Side-chain recognition between a minibinder and an mRNA interferase

An arginine on a surface loop, followed closely by a tyrosine and a leucine, marked one end of the site on the target, an mRNA interferase from a Spirochaetaceae bacterium. A helix and the chain's C-terminal tail completed the site. All structures and binding outcomes here were predicted, and none was measured.

Target sequence: MSASRWNIVFVYLDPVVGREQAGNRPALILSDDAFNQAMEVVTVLPITTLRPGRRVYLNEVLLPVEVSGLERPSIILAHQIRTISQGRIKQVVHQLTDEDTRHACLRAVQVHLGMYP

Starting 91-residue minibinder: MRELTLAEKYDQAYDRAVAEIAEARRAGASDEELVRIINRHVEAFRSAGEPEAVLEYLQALNIASDLLFKLGREEEGYAVIREYHEVFRAR

Backbone model:
């Protein structure tokens, strides 16, 4: 199923105001599969390429090529979390299975939303 | 050769912290030893208290947090997250 949790997918993102990402971009599906299978939407964390000198904030996750199936080291942007129509999913690249990275993603969202003790 | 700005000096200090962590990993250091290393660097950035060090301070806290959660030291990890938030908010 293309909308499975922890899938890294290419999605079509509409242009938005400011410096937000647009176009065909990789993203991590984070929503629970019970909802992914029952609804027409999924919640994703957009992914960007790690550029030299780019710093990784606590609400972001470093994503090495070894675990992502992407061509370059990347950053998962928990602060750009968004819910999209499943029809925007264009291609499944890989499924993230690395437990440390999965936990880091959940923590980054937790941090971004102030949901920590 | 031009003089380094404070921001450049702190960027180099962060690079040295990352290099020290990488060296220790290659030498077989435990994650607990890595926490001790990064905490020393965090303290140096904290003690500097300068706006030019804020980005490097936040990054060092990020490394410390990741290691603490990996070790299952969750209470300490959350304390680091709270410090990160305070530093980020104050900048």
């Amino acid at each position: 199923m293309s909308a499975s949790r922890w899938n890294i997918v290419f999605v079509y993102l509409d242009p938005v105001v400011g410096r937000e990402q647009a176009g065909n971009r990789p993203a991590l599906i984070l929503s629970d599969d019970a909802f992914n299978q029952a609804m027409e939407v999924v919640t994703v964390l957009p992914i960007t390429t790690l550029r030299p000198g780019r710093r990784v904030y606590l609400n972001e996750v470093l994503l090495p090529v070894e675990v992502s199936g992407l061509e370059r080291p990347s950053i998962i942007l928990a602060h750009q979390i968004r819910t999209i129509s499943q029809g925007r999913i264009k291609q499944v690249v890989h499924q993230l299975t690395d437990e440390d990275t999965r936990h880091a993603c959940l923590r980054a969202v937790q941090v971004h939303l102030g949901m920590y003790p | 050769m031009r003089e380094l700005t404070l921001a450049e000096k702190y960027d180099q200090a962060y690079d040295r912290a990352v290099a020290e962590i990488a060296e220790a990993r290659r030498a077989g250091a435990s994650d607990e030893e890595l926490v001790r290393i990064i905490n020393r660097h965090v303290e140096a950035f904290r003690s500097a208290g300068e706006p030019e060090a804020v980005l490097e301070y936040l990054q060092a806290l990020n490394i410390a947090s990741d290691l603490l959660f990996k070790l299952g030291r969750e209470e300490e990890g959350y304390a680091v997250i709270r410090e990160y938030h305070e530093v980020f908010r104050a900048r």

The binder initially surrounded target Arg55 with Asp11, Leu55, Glu56 and Gln59, while its fourth helix spanned target Tyr57, Leu58, Tyr116 and Pro117. Each variant was compared with the best design up to that point, the parent sequence.

(1) Mutating Leu55 to Arg, Asn62 to Leu and Phe88 to Val lowered computed binding. No reliable complex emerged. The original residues had touched target Arg55 through Leu58, so any of the three mutations could have disturbed recognition of that loop.

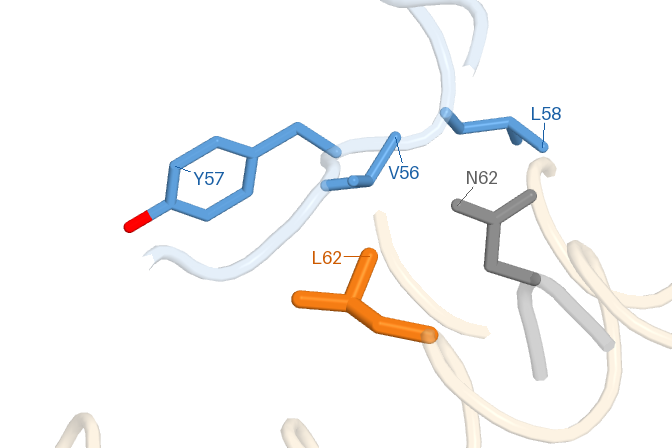
Asn62 to Leu, overlaid on the parent pose, with the old side chain gray, the new one orange and target Val56, Tyr57 and Leu58 blue. Here and below, any dashes link polar atoms that lie close in one sampled model; the discussion ignores those that don't recur across predictions.

(2) Tyr78 to Gln was expected to hurt. The binder could no longer be placed with confidence, perhaps because glutamine lacked the broad ring that had rested against target Tyr116 and Pro117.

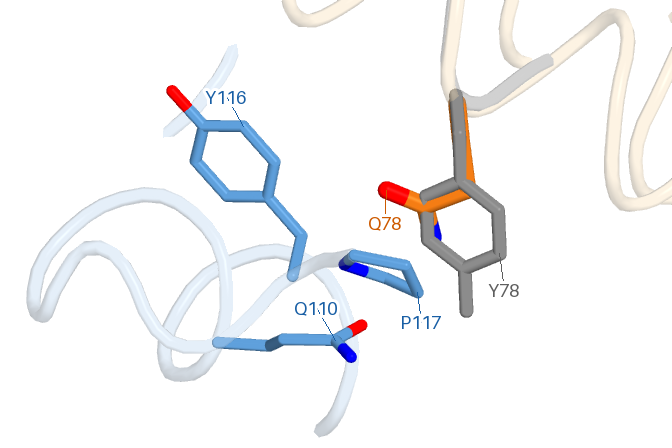
Tyr78 to Gln, overlaid on the parent pose beside target Gln110, Tyr116 and Pro117.

(3) A variant combining Glu56 to Trp, Asp66 to Met and Tyr84 to Ile was predicted to bind more weakly. Its placement was uncertain. It gave up the acid paired with target Arg55 and the tyrosine hydrogen-bonded to the backbone of target Leu58, but the separate costs were unknown.

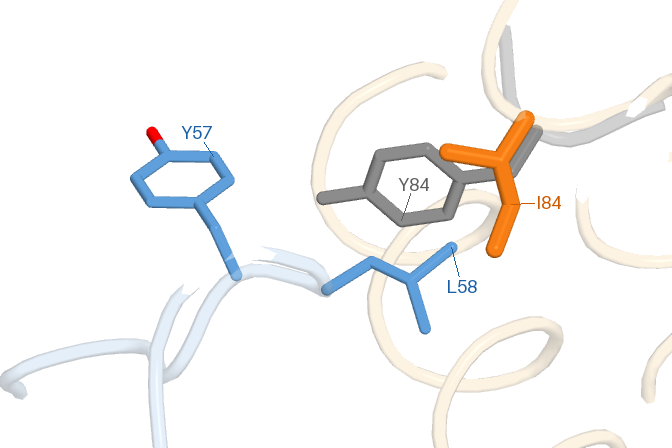
Tyr84 to Ile, overlaid on the parent pose beside target Tyr57 and Leu58.

(4) With Leu55 to Tyr, Asn62 to Ile and Ser65 to Gln, computed binding rose sharply. Binder Tyr55 kept leucine's contact with target Arg55, reached Tyr57 and hydrogen-bonded to the Val56 backbone. Binder Ile62 traded backbone hydrogen bonds for packing against target Tyr57 and Leu58, and binder Gln65 also met that leucine. Elsewhere, binder Leu58, Lys70 and Tyr78 engaged target Tyr57, Asp100 and Gln110, respectively, while binder Glu56 lost its salt bridge. Fuller nonpolar coverage of the loop probably helped, though no single mutation could be credited. All three were carried forward.

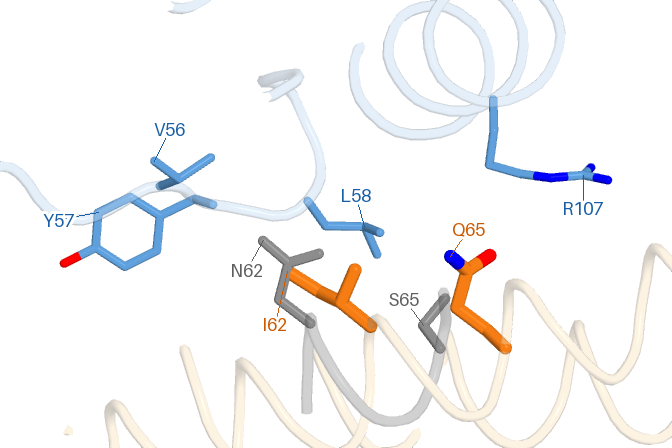
Asn62 to Ile and Ser65 to Gln, with target Val56, Tyr57, Leu58 and Arg107.

(5) Together, Gln59 to Glu, Ile62 to Arg and Gln65 to Asp were expected to hurt. Binder Glu59 and Glu56 formed salt bridges with target Arg55, but binder Tyr55 and Tyr78 lost their hydrogen bonds and binder Leu58 left target Tyr57. The added charge pairing apparently did not compensate.

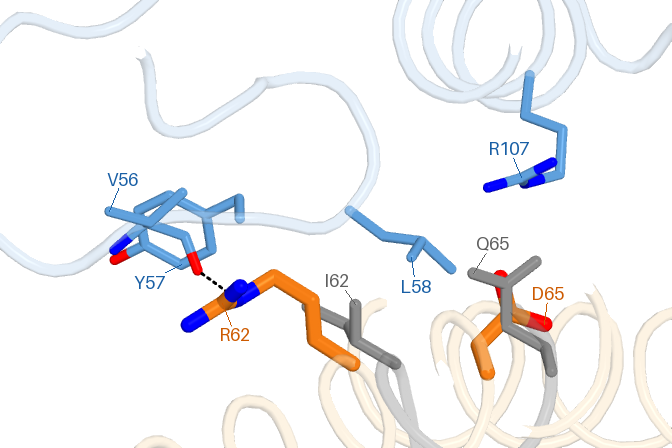
Ile62 to Arg and Gln65 to Asp, with target Val56, Tyr57, Leu58 and Arg107.

(6) The Glu56 to Pro variant was predicted to bind more tightly and became the parent sequence. Neither residue touched the target consistently, and binder Gln65 eased away from target Leu58, so the contacts did not explain the gain.

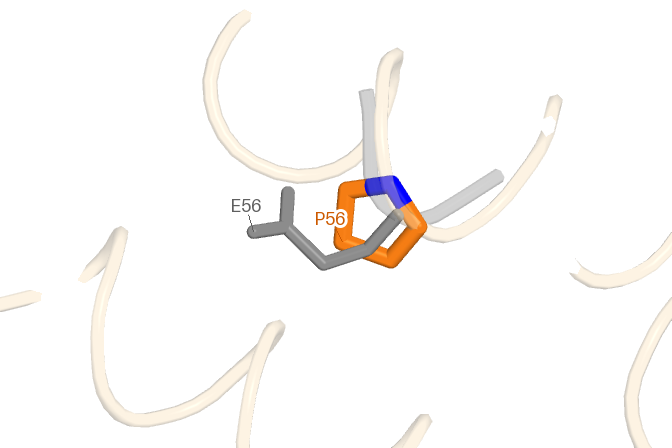
Glu56 to Pro, with no target residue near enough to draw.

(7) Tyr55 to Arg sent computed binding down steeply. The contacts with target Tyr57 and the Val56 backbone disappeared, and the new positive charge lay close to the target's own Arg55. Repulsion probably compounded the loss of the ring.

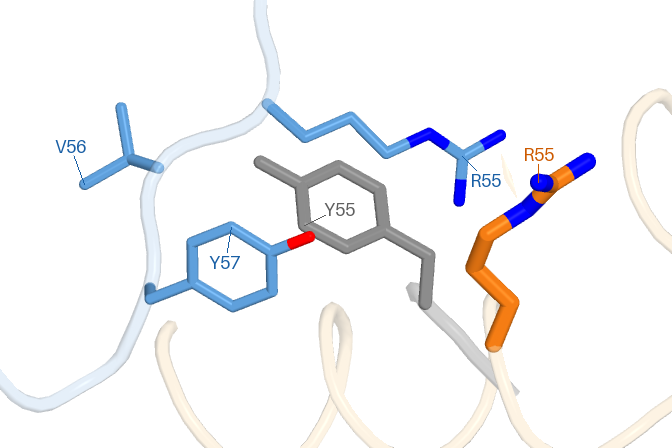
Tyr55 to Arg, with target Arg55, Val56 and Tyr57.

(8) Tyr55 to Glu was predicted to weaken binding. Glutamate formed a salt bridge with target Arg55 and a hydrogen bond with Tyr57, yet the bond to the Val56 backbone was lost, as was the packing of binder Leu58. A complementary charge seemed less costly here than a like charge, but was still a poor substitute for tyrosine.

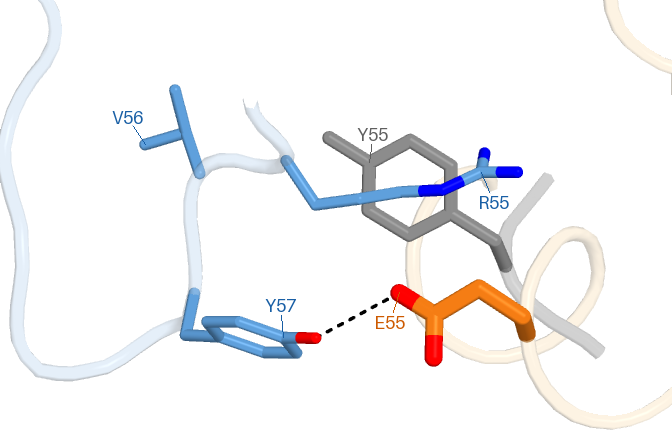
Tyr55 to Glu, with target Arg55, Val56 and Tyr57.

(9) Changing Arg82 to Trp was expected to hurt badly. Tryptophan retained the hydrogen bond to the backbone of target Pro117 and added packing against Tyr116, so contacts alone gave no explanation. Because Pro117 ended the target chain, its terminal carboxylate may have favored a positive partner.

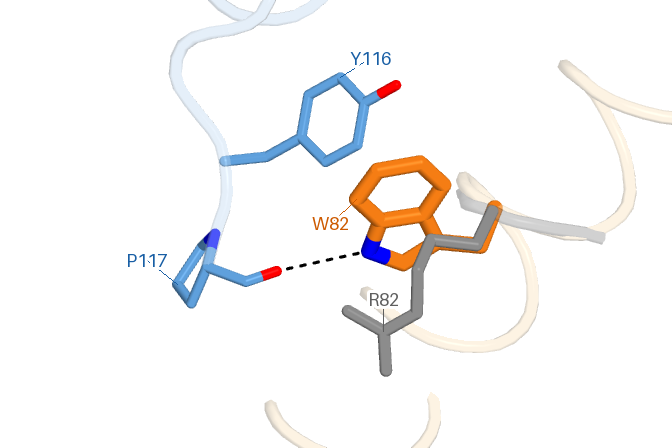
Arg82 to Trp, with target Tyr116 and Pro117.

(10) After Ile62 to Val, Gln65 to Val and Lys70 to Ala, computed binding went down. Both valines touched target Leu58, and binder Asp66 paired with target Arg107. However, the salt bridge to target Asp100 vanished, along with hydrogen bonds to target Gln110 and Tyr116, and these losses may have outweighed the gains.

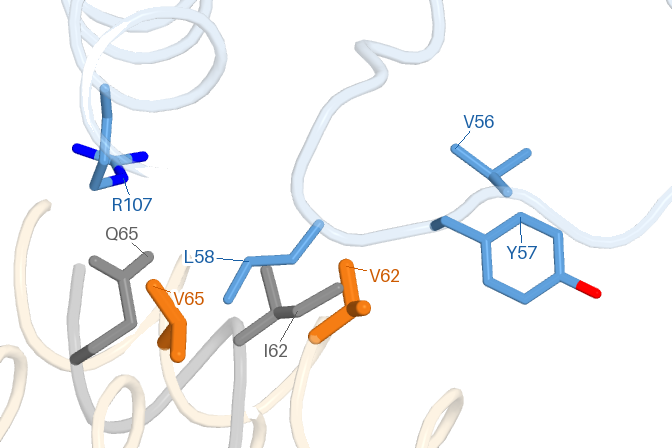
Ile62 to Val and Gln65 to Val, with target Val56, Tyr57, Leu58 and Arg107.

(11) The Arg82 to Leu variant was predicted to bind far more weakly. It yielded no dependable pose. Leucine's side chain could offer target Pro117 neither a hydrogen bond nor a charge, which again suggested that arginine's charge mattered.

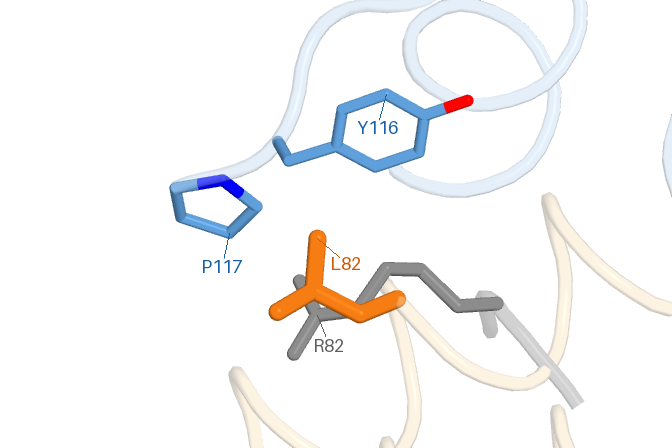
Arg82 to Leu, with target Tyr116 and Pro117.

(12) Combining Leu58 to Tyr, Asp66 to Met and Phe69 to Val greatly reduced computed binding. The arrangement of the complex was unresolved. A larger residue at binder position 58 might have crowded target Tyr57, or valine might have fallen short of target Arg107, where phenylalanine had rested. Binder Asp66 had made no lasting contact.

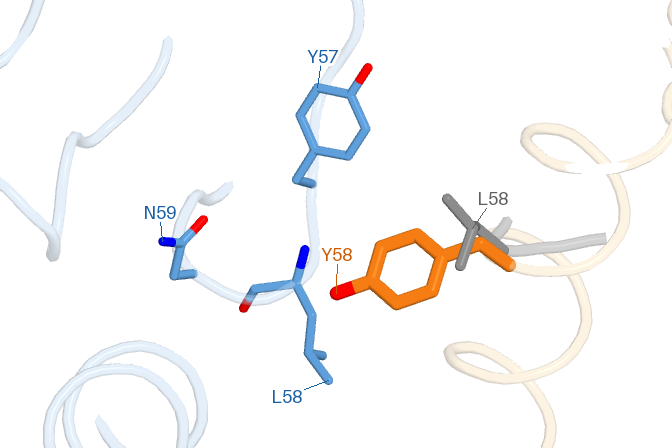
Binder Leu58 to Tyr, overlaid on the parent pose beside target Tyr57, Leu58 and Asn59.

(13) Ile62 to Trp was expected to hurt severely. Where isoleucine had touched target Leu58, the indole also reached target Val56, Leu62 and the Tyr57 backbone. Meanwhile, binder Tyr55 lost its hydrogen bond, binder Leu58 its packing and binder Lys70 its salt bridge. The extra bulk appeared to unsettle the surrounding interface.

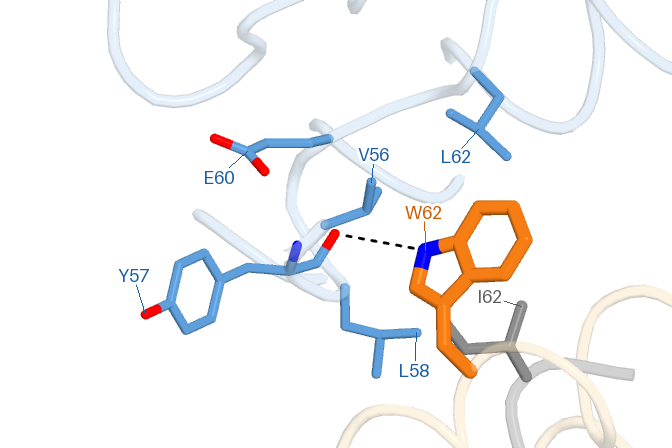
Ile62 to Trp, with target Val56, Tyr57, Leu58, Glu60 and Leu62.

(14) For Leu58 to Gln, Ile62 to Lys and Phe88 to Val, the prediction was much weaker binding. Glutamine and lysine still lay against target Tyr57 and Leu58, respectively, but valine lost phenylalanine's contact with that tyrosine. Polar or shortened side chains probably covered these hydrophobic residues poorly.

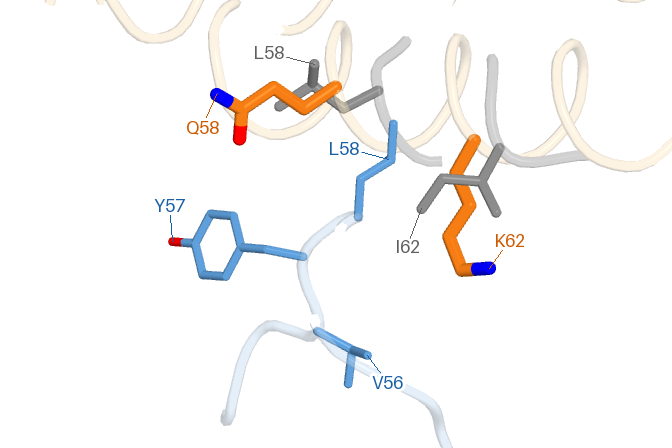
Binder Ile62 to Lys and Leu58 to Gln, with target Val56, Tyr57 and Leu58.

(15) His85 to Val was expected to help, and it entered the parent sequence. Histidine had hydrogen-bonded to target Tyr116, whereas valine only grazed it. Binder Arg82 now settled against that ring, possibly because its smaller neighbor left room.

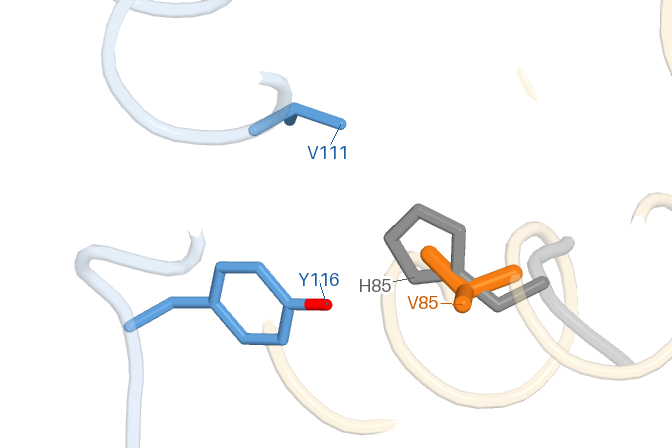
His85 to Val, with target Val111 and Tyr116.

(16) On mutation of Tyr84 to Phe, computed binding fell a long way. The ring still met target Leu58 and also touched Tyr57, but the hydrogen bond to the target Leu58 backbone was gone. Since only a hydroxyl had been removed, that bond was probably worth more than the added packing.

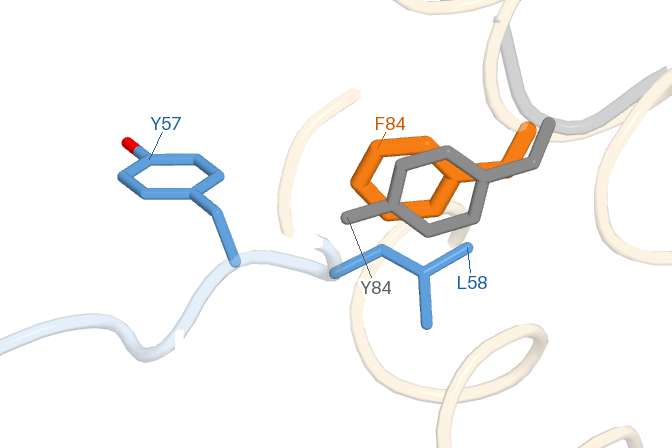
Tyr84 to Phe, with target Tyr57 and Leu58.

(17) A variant carrying Lys9 to Leu, Phe69 to Tyr and Val80 to Ile was predicted to bind much more weakly. The binder shifted, its residue 69 left target Arg107, and its Tyr78 lost the hydrogen bond to target Gln110. The added hydroxyl may have fitted poorly, although positions 9 and 80, without persistent target contacts, could have acted through the fold.

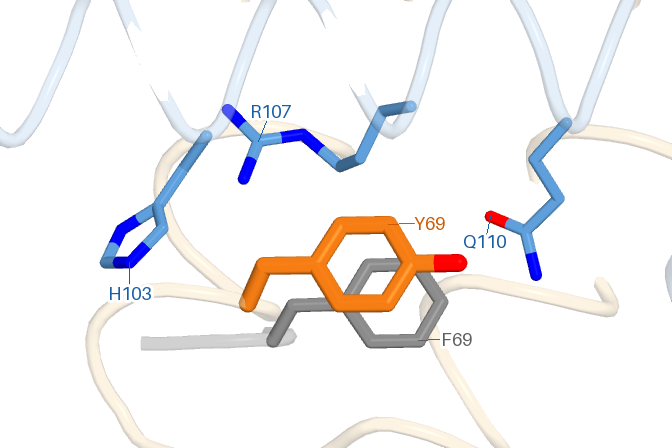
Phe69 to Tyr, with target His103, Arg107 and Gln110.

The best design was variant 15, predicted to bind far more tightly than the start. It carried Leu55 to Tyr, Glu56 to Pro, Asn62 to Ile, Ser65 to Gln and His85 to Val.

Final sequence: MRELTLAEKYDQAYDRAVAEIAEARRAGASDEELVRIINRHVEAFRSAGEPEAVYPYLQALIIAQDLLFKLGREEEGYAVIREYVEVFRAR

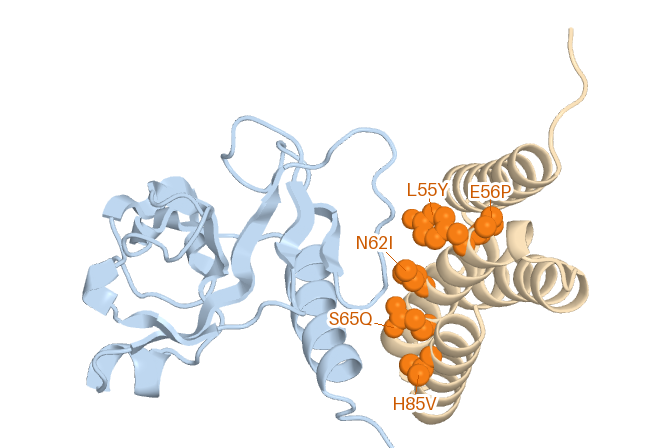
The final complex, with the target pale blue, the binder pale orange and side chains differing from the start as orange spheres.

At the target's Arg55 to Leu58 loop, the predictions favored hydrophobic cover combined with backbone hydrogen bonds. Binder Tyr55 and Tyr84 supplied both, supported by medium-sized aliphatic residues at 58 and 62 and a ring at 88. At the target's tail, they favored binder Tyr78, a nonpolar Ile81, a positive Arg82 and a small Val85. Binder Phe69 and Lys70 met target Arg107 and Asp100, although these two, like 58 and 88, were mutated only in combinations, and 81 was never varied. Proline was preferred to glutamate at binder position 56 for no evident reason. The modelled outcomes argued against charge at 55, great bulk at 62, a neutral residue at 82 and removal of the hydroxyl at 84, even when such mutations created new contacts.